# Interface edits in a minibinder against carboxylesterase

Carboxylesterase target: MSAPDELIIEPANGKVADACVFILHGLGADGHDFEPLVPALELPADASVRFILPHAPRLPVTINGGMVMPAWYDITEMSLDRQVDETQLKASAERLQGLIDEQIEHGIAPERIIVAGFSQGGAVAYHAALSFPKRLGGLLAMSTYLATADSLEYAEANRDLPIEVHHGNLDPVVPESLGRAAHDRLRDMGYPVEYRQYPMAHAVCPQQVADIGRWLSARLA

Starting minibinder: SYDEILREFQEIAAELRERLDAGENFSEDEARIVRGFALLAKQAEETRIGLVESYIAAKNFYKRRQ

This is the structural model for those sequences.
Amino acid sequence: MSAPDELIIEPANGKVADACVFILHGLGADGHDFEPLVPALELPADASVRFILPHAPRLPVTINGGMVMPAWYDITEMSLDRQVDETQLKASAERLQGLIDEQIEHGIAPERIIVAGFSQGGAVAYHAALSFPKRLGGLLAMSTYLATADSLEYAEANRDLPIEVHHGNLDPVVPESLGRAAHDRLRDMGYPVEYRQYPMAHAVCPQQVADIGRWLSARLA
Amino acid sequence: SYDEILREFQEIAAELRERLDAGENFSEDEARIVRGFALLAKQAEETRIGLVESYIAAKNFYKRRQ
Repeated sequence: MSAPDELIIEPANGKVADACVFILHGLGADGHDFEPLVPALELPADASVRFILPHAPRLPVTINGGMVMPAWYDITEMSLDRQVDETQLKASAERLQGLIDEQIEHGIAPERIIVAGFSQGGAVAYHAALSFPKRLGGLLAMSTYLATADSLEYAEANRDLPIEVHHGNLDPVVPESLGRAAHDRLRDMGYPVEYRQYPMAHAVCPQQVADIGRWLSARLA
Repeated sequence: SYDEILREFQEIAAELRERLDAGENFSEDEARIVRGFALLAKQAEETRIGLVESYIAAKNFYKRRQ
């Protein structure tokens, strides 16, 4: 029997969820990576938020000698212009969009659905949210890049999507310039995008967790 | 295993830092990357977020510098 493809965390307050947050993990991890983040957000006691933490499939990763590991898409070069398998990236984005559709079918308004991702998971989150045909509640891009900026079909429904871009200024894995380029590109296209820099490397820091909690509370108020 | 990845990452990060401190010719960008790995190696004792990616990045950087 196959294991579940997603970790699902029901609202801490025990009530029926009326909002949903997706968080996509980075290369080589799984959905449990961000499980400790959820209680650390300290959302209001009356918040009824479901968190869905999908597990990436296992696939060969070129930059790691072709080793099979959890990944949303293959990375073929670690250059500044980072080369990725866009076909795999789009497939992962379509999987995420299917999960979003399931939540909508179960009664969660699209405007109360937040899409978040870290690093490789953030690139998938960008593609999935920006191309989604119903207005979502927000997009959180952490330590990541807009891999499909030129090929993405930006949906009209999400042209006013609130976007938060977070990045460490000491990140040796995903240079901050890539995160800033994503922000600048979306700003220039007219998206309401905010950029937050933290004194960290390729990570999630305590101040960032507090900022995420405030942002989610505001988006889902 | 996660523990093996952590140990190997810490070893690579430490060696690169020692080479930087000993005056090996790293560009400004490369030096920043090496210092970033050292910071991540310390952070990895507390969280697994970003560890596997950092290890892969460090291995690739190390190979290019040899």

The site consisted mostly of target loops. Helix 2 of the 66-residue binder lay against target Leu170, Pro172 and Met200 to His202, and the following loop placed Ile49 against target Phe34, Phe118 and Val204. Helix 3 ran past target Leu27, Ile63 and Asn64, with its Glu53 hydrogen-bonded to target Ser119 and His202. All structures and outcomes here are model predictions, untested by experiment. Each design was made from the best one so far, the incumbent, and compared with it.

## 1. Phenylalanine 37 to tyrosine, lysine 59 to histidine

When these two edits were introduced, the predicted verdict for binding was a large improvement, and both were carried forward. Tyr37 rested on target Pro172 as phenylalanine had, while His59 gave up the lysine's hydrogen bond to target Asn64. Elsewhere some packing was lost, but binder Tyr2 bonded to target Asp33, and binder Gln43 engaged target Met200 and the Ala201 backbone. Contacts at the edited positions did not explain the gain.

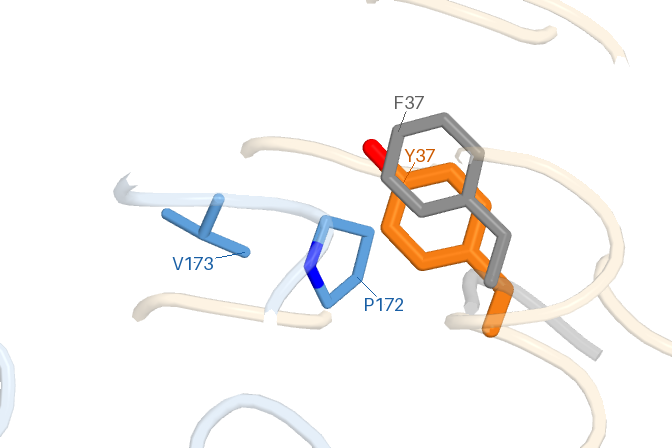
Phenylalanine 37 to tyrosine beside target Pro172 and Val173, with the old side chain gray, the new one orange and target residues blue. Dashes in these pictures mark polar contacts in a single prediction; the description keeps to bonds found in a majority of the models.

## 2. Tyrosine 37 to isoleucine, arginine 48 to histidine

This pair rendered the binder far less potent than the incumbent in the model. Ile37 only grazed target Pro172, and position 48 stayed at the fringe of target Asp33. Aromatic rings stack well on proline, so losing the ring was a plausible cause, although the edits were not separated.

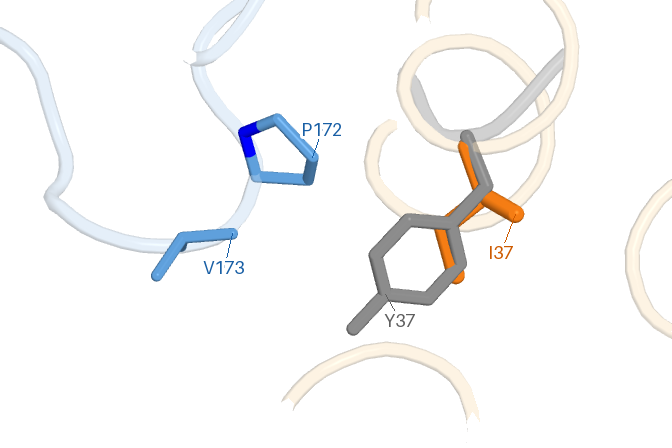
Tyrosine 37 to isoleucine, with target Pro172 and Val173.

## 3. Glutamate 53 to isoleucine

As long as this edit was included, the binder was predicted to underperform the incumbent by a wide margin. Glu53 had hydrogen-bonded to target Ser119 and His202 while lying against Leu27 and Val173. With isoleucine, the binder could not be placed reliably on the target. A branched hydrocarbon cannot accept hydrogen bonds, which suggested that the carboxylate had anchored the complex.

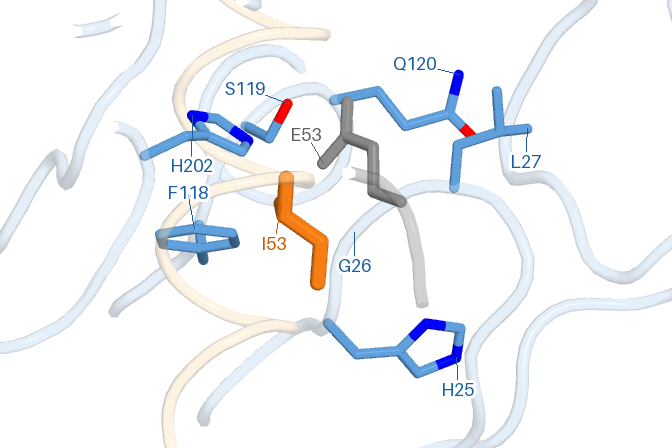
Glutamate 53 to isoleucine, overlaid on the incumbent's pose near target Leu27, Ser119 and His202.

## 4. Leucine 40 to isoleucine, serine 54 to lysine

These edits amounted to a large downgrade in predicted binding. Ile40 kept target Ala201 but traded His202 for Pro172, while Lys54 lay against target His202 and bonded to its backbone. Binder Leu39 and Gln43 both lost target Met200, and Leu39 also lost Ala201. Either new side chain may have disturbed the seating of helix 2.

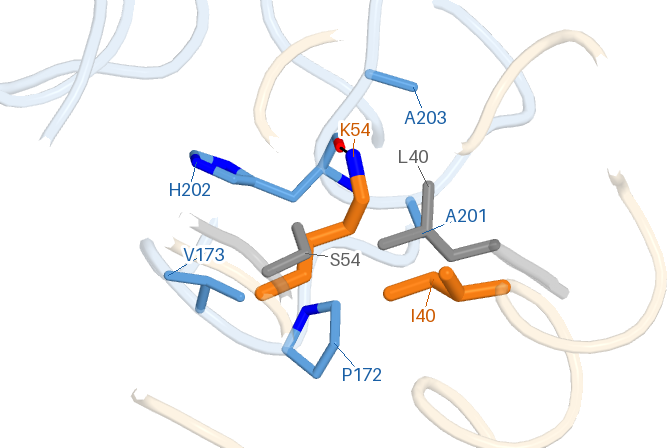
Leucine 40 to isoleucine and serine 54 to lysine, near target Pro172, Ala201 and His202.

## 5. Leucine 39 to isoleucine, isoleucine 49 to phenylalanine, valine 52 to methionine

Placed in the incumbent, these three edits seemed unfavorable to modelled binding. Ile39 retained target Leu170 but no longer reached Met200 or Ala201. Phe49 added target Pro36 to the position's hydrophobic partners, and Met52 met the same target Gly28 and Ala29 as valine. The loss at position 39 may have outweighed any benefit of extra bulk, though no edit was tried alone.

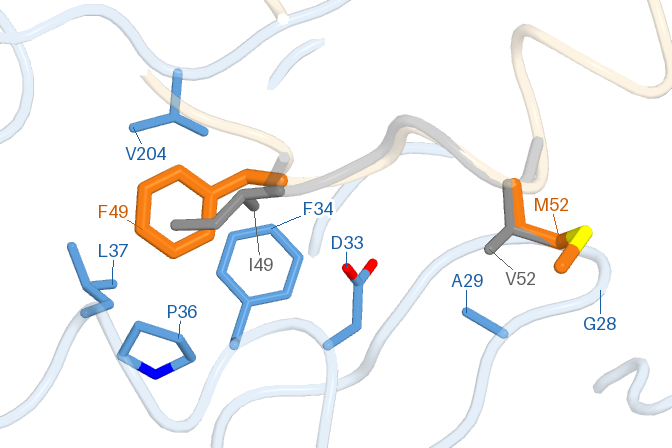
Isoleucine 49 to phenylalanine and valine 52 to methionine, near target Gly28, Ala29, Phe34, Pro36 and Val204.

## 6. Isoleucine 33 to phenylalanine

With this single edit, the computed verdict was impaired binding. Both side chains sat against target Pro172, so the contacts offered no explanation. The proline evidently did not reward an aromatic ring at every neighboring binder position.

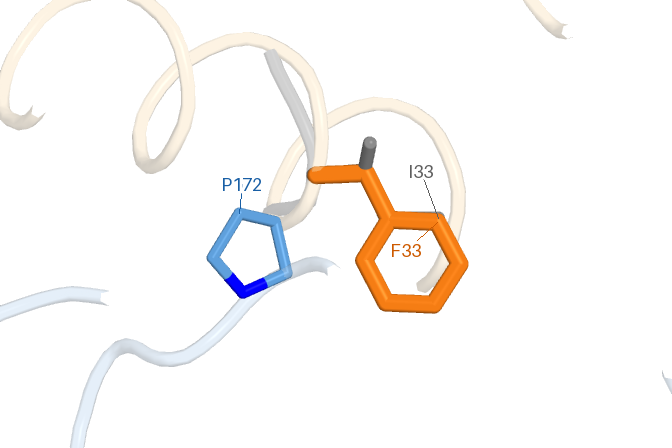
Isoleucine 33 to phenylalanine beside target Pro172.

## 7. Aspartate 29 to glutamate, tyrosine 37 to phenylalanine

These edits left the binder about as potent as the incumbent in the prediction, and neither was adopted. Neither acid at position 29 made lasting contact with the target. Phe37 preserved the ring against target Pro172, suggesting that the tyrosine hydroxyl mattered little.

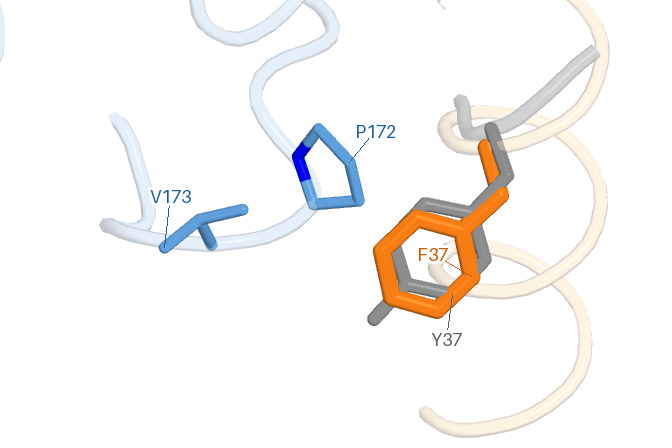
Tyrosine 37 to phenylalanine, with target Pro172 and Val173.

## 8. Tyrosine 37 to phenylalanine

With only this edit included, the binder was expected to track the incumbent closely, and Tyr37 was retained. Either ring covered target Pro172. Because this design differed from the starting sequence only by His59, the gain in design 1 appeared to stem mainly from that edit, for reasons the contacts did not reveal.

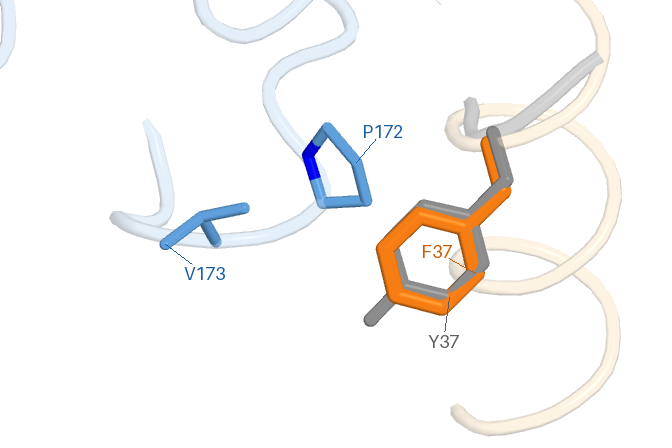
Tyrosine 37 to phenylalanine, again beside target Pro172 and Val173.

## 9. Leucine 40 to glycine

This edit was an upgrade to predicted binding and entered the incumbent. Leucine had pressed against target Ala201 and His202, whereas glycine merely brushed Ala201. New hydrogen bonds ran from binder Arg32 and Ser54 to the target backbone at Asn169 and His202, respectively. Glycine usually costs helix stability, but here the removal of bulk may have let the binder settle closer.

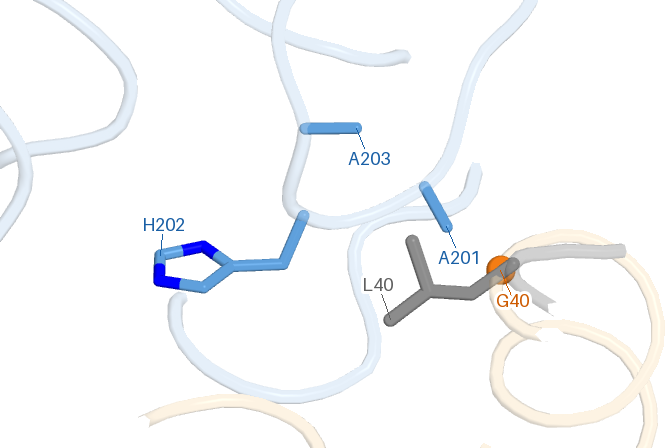
Leucine 40 to glycine, opposite target Ala201, His202 and Ala203.

## 10. Arginine 32 to lysine, threonine 47 to asparagine, histidine 59 to lysine

In the incumbent, this combination appeared favorable to computed binding, and all three edits were carried forward. Lys32 kept the arginine's contacts with target Leu170 and the Asn169 backbone, and the restored Lys59 only skimmed target Asn64. Asn47 hydrogen-bonded to the backbone of target Val204, which threonine had scarcely reached.

Binder Gln43 and Ile49 gained packing, while Gly50 and Ser54 lost hydrogen bonds to the target. The longer reach of the Asn47 amide was a plausible contributor, but the credit could not be divided.

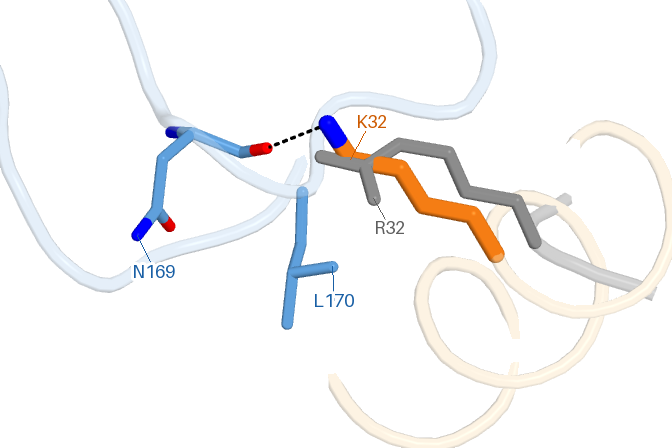
Arginine 32 to lysine, with target Asn169 and Leu170.

## 11. Asparagine 60 to methionine

When this edit was introduced, the predicted verdict was essentially no change, and Asn60 stayed. A hydrogen bond to the backbone of target Ile63 gave way to packing against target Met78. The nonpolar contact may have roughly repaid the polar one.

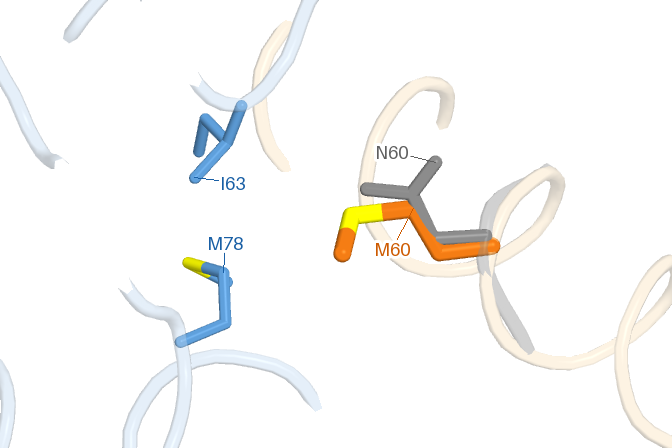
Asparagine 60 to methionine, near target Ile63 and Met78.

## 12. Glycine 50 to histidine, glutamate 53 to tryptophan

Together these edits made the modelled binder far less potent than the incumbent. His50 engaged target Phe118, His202 and Ala203, and Trp53 spread to target Ile63, Ile75, Met78 and Gln120. However, the glutamate's hydrogen bonds to target Ser119 and His202 disappeared, as did the bond from binder Asn47 to target Val204. Broader packing apparently could not replace the polar anchor, consistent with design 3, though His50 may also have been costly.

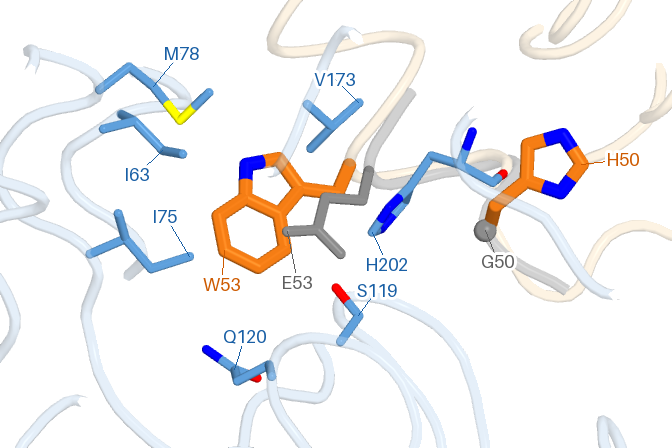
Glutamate 53 to tryptophan and glycine 50 to histidine, among target Ile63, Met78, Ser119 and His202.

## 13. Glutamine 43 to leucine, glycine 50 to leucine

As long as both leucines were present, the binder was predicted to fall far short of the incumbent. Leu43 lost the glutamine's packing with target Met200 and Ala203 and its bond to the Ala201 backbone. Leu50 made only glancing contact with target Asp33. The binder shifted, and its Leu39, Asn47 and Ile49 also lost contacts. The missing amide, crowding at position 50, or both could have been responsible.

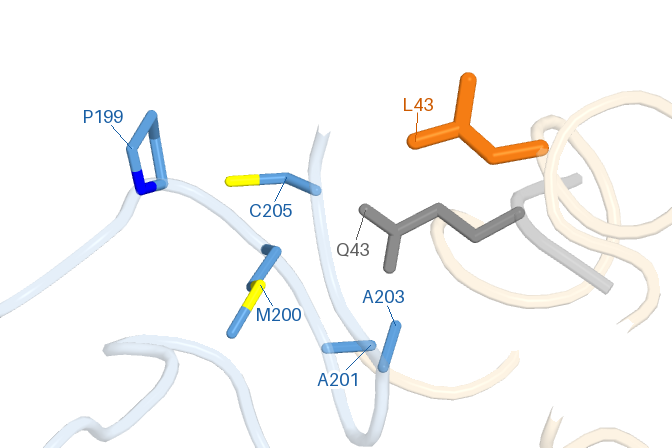
Glutamine 43 to leucine, near target Met200, Ala201 and Ala203.

## 14. Tyrosine 2 to phenylalanine, arginine 48 to glycine

This pair represented a downgrade in expected binding. Phe2 lacked the tyrosine's faint contacts with target Gly28 to Asp30 and Asp33. Position 48 remained marginal to target Asp33, and binder Ile49 lost its contact there. Removing a hydroxyl and a positive charge near these acids, or loosening the binder loop, might account for the result, but such light contacts were weak evidence.

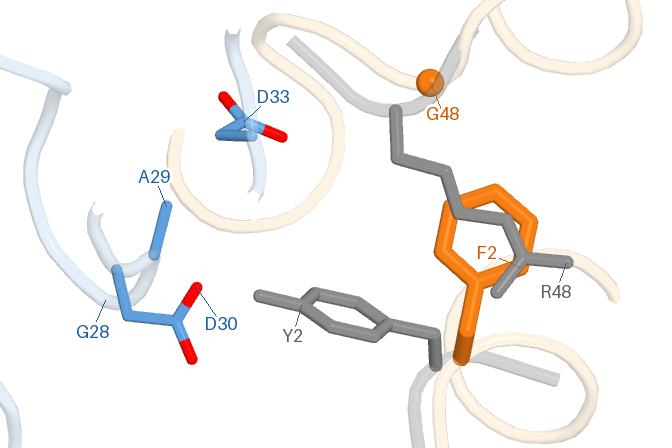
Arginine 48 to glycine and tyrosine 2 to phenylalanine, with target Gly28, Ala29, Asp30 and Asp33.

## 15. Glutamine 43 to valine, isoleucine 49 to asparagine

Placed in the incumbent, these edits seemed unfavorable to predicted binding. Val43 kept none of the glutamine's hold on target Met200, Ala201 and Ala203. Asn49 hydrogen-bonded to target Asp33 and stayed against Phe34 and Val204, but lost Phe118. The new bonds apparently did not offset the loss at position 43, the cost of a polar group in a hydrophobic patch, or both.

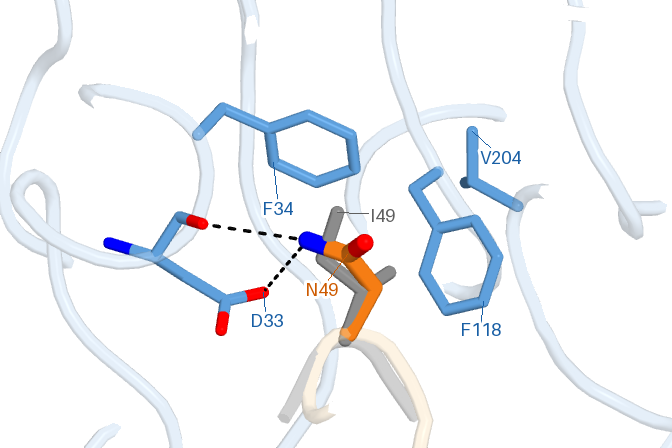
Isoleucine 49 to asparagine, among target Asp33, Phe34, Phe118 and Val204.

## The best design and the target's preferences

Design 10 ranked best overall and was predicted to bind far better than the starting sequence. It carried arginine 32 to lysine, phenylalanine 37 to tyrosine, leucine 40 to glycine and threonine 47 to asparagine, with position 59 back at lysine.

Final sequence: SYDEILREFQEIAAELRERLDAGENFSEDEAKIVRGYALGAKQAEENRIGLVESYIAAKNFYKRRQ

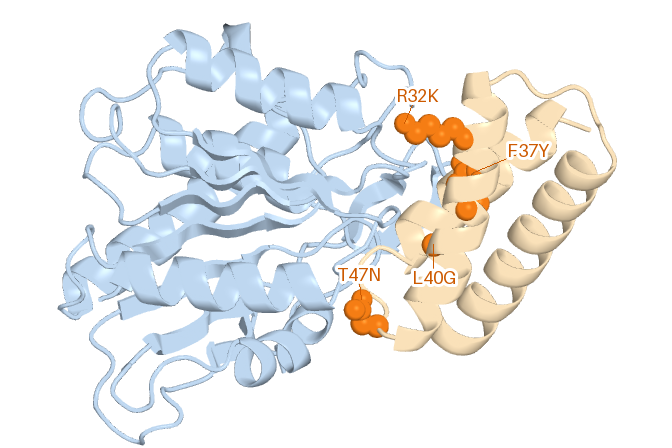
The final complex, with the target pale blue, the binder pale orange and side chains that differ from the start as orange spheres.

The predictions most clearly favored glutamate at binder position 53, hydrogen-bonded to target Ser119 and His202. Around it, the preferred design reached exposed target backbone with polar side chains: Lys32 to Asn169, Gln43 to Ala201 and Asn47 to Val204. Its nonpolar contacts included Ile33 and an aromatic ring at position 37 on target Pro172, Leu39 across target Leu170 and Met200, and Ile49 against target Phe34, Phe118 and Val204. Glycine was favored over leucine at position 40, while position 37 accepted tyrosine or phenylalanine and position 60 asparagine or methionine.

The predictions disfavored hydrophobic replacements for Glu53 and phenylalanine at position 33. On the weaker evidence of combined edits, they also disfavored bulk at position 50, aliphatic residues at 43, asparagine at 49 and isoleucine at 37, 39 or 40. Overall, they favored well-placed hydrogen bonds and a close fit over larger side chains.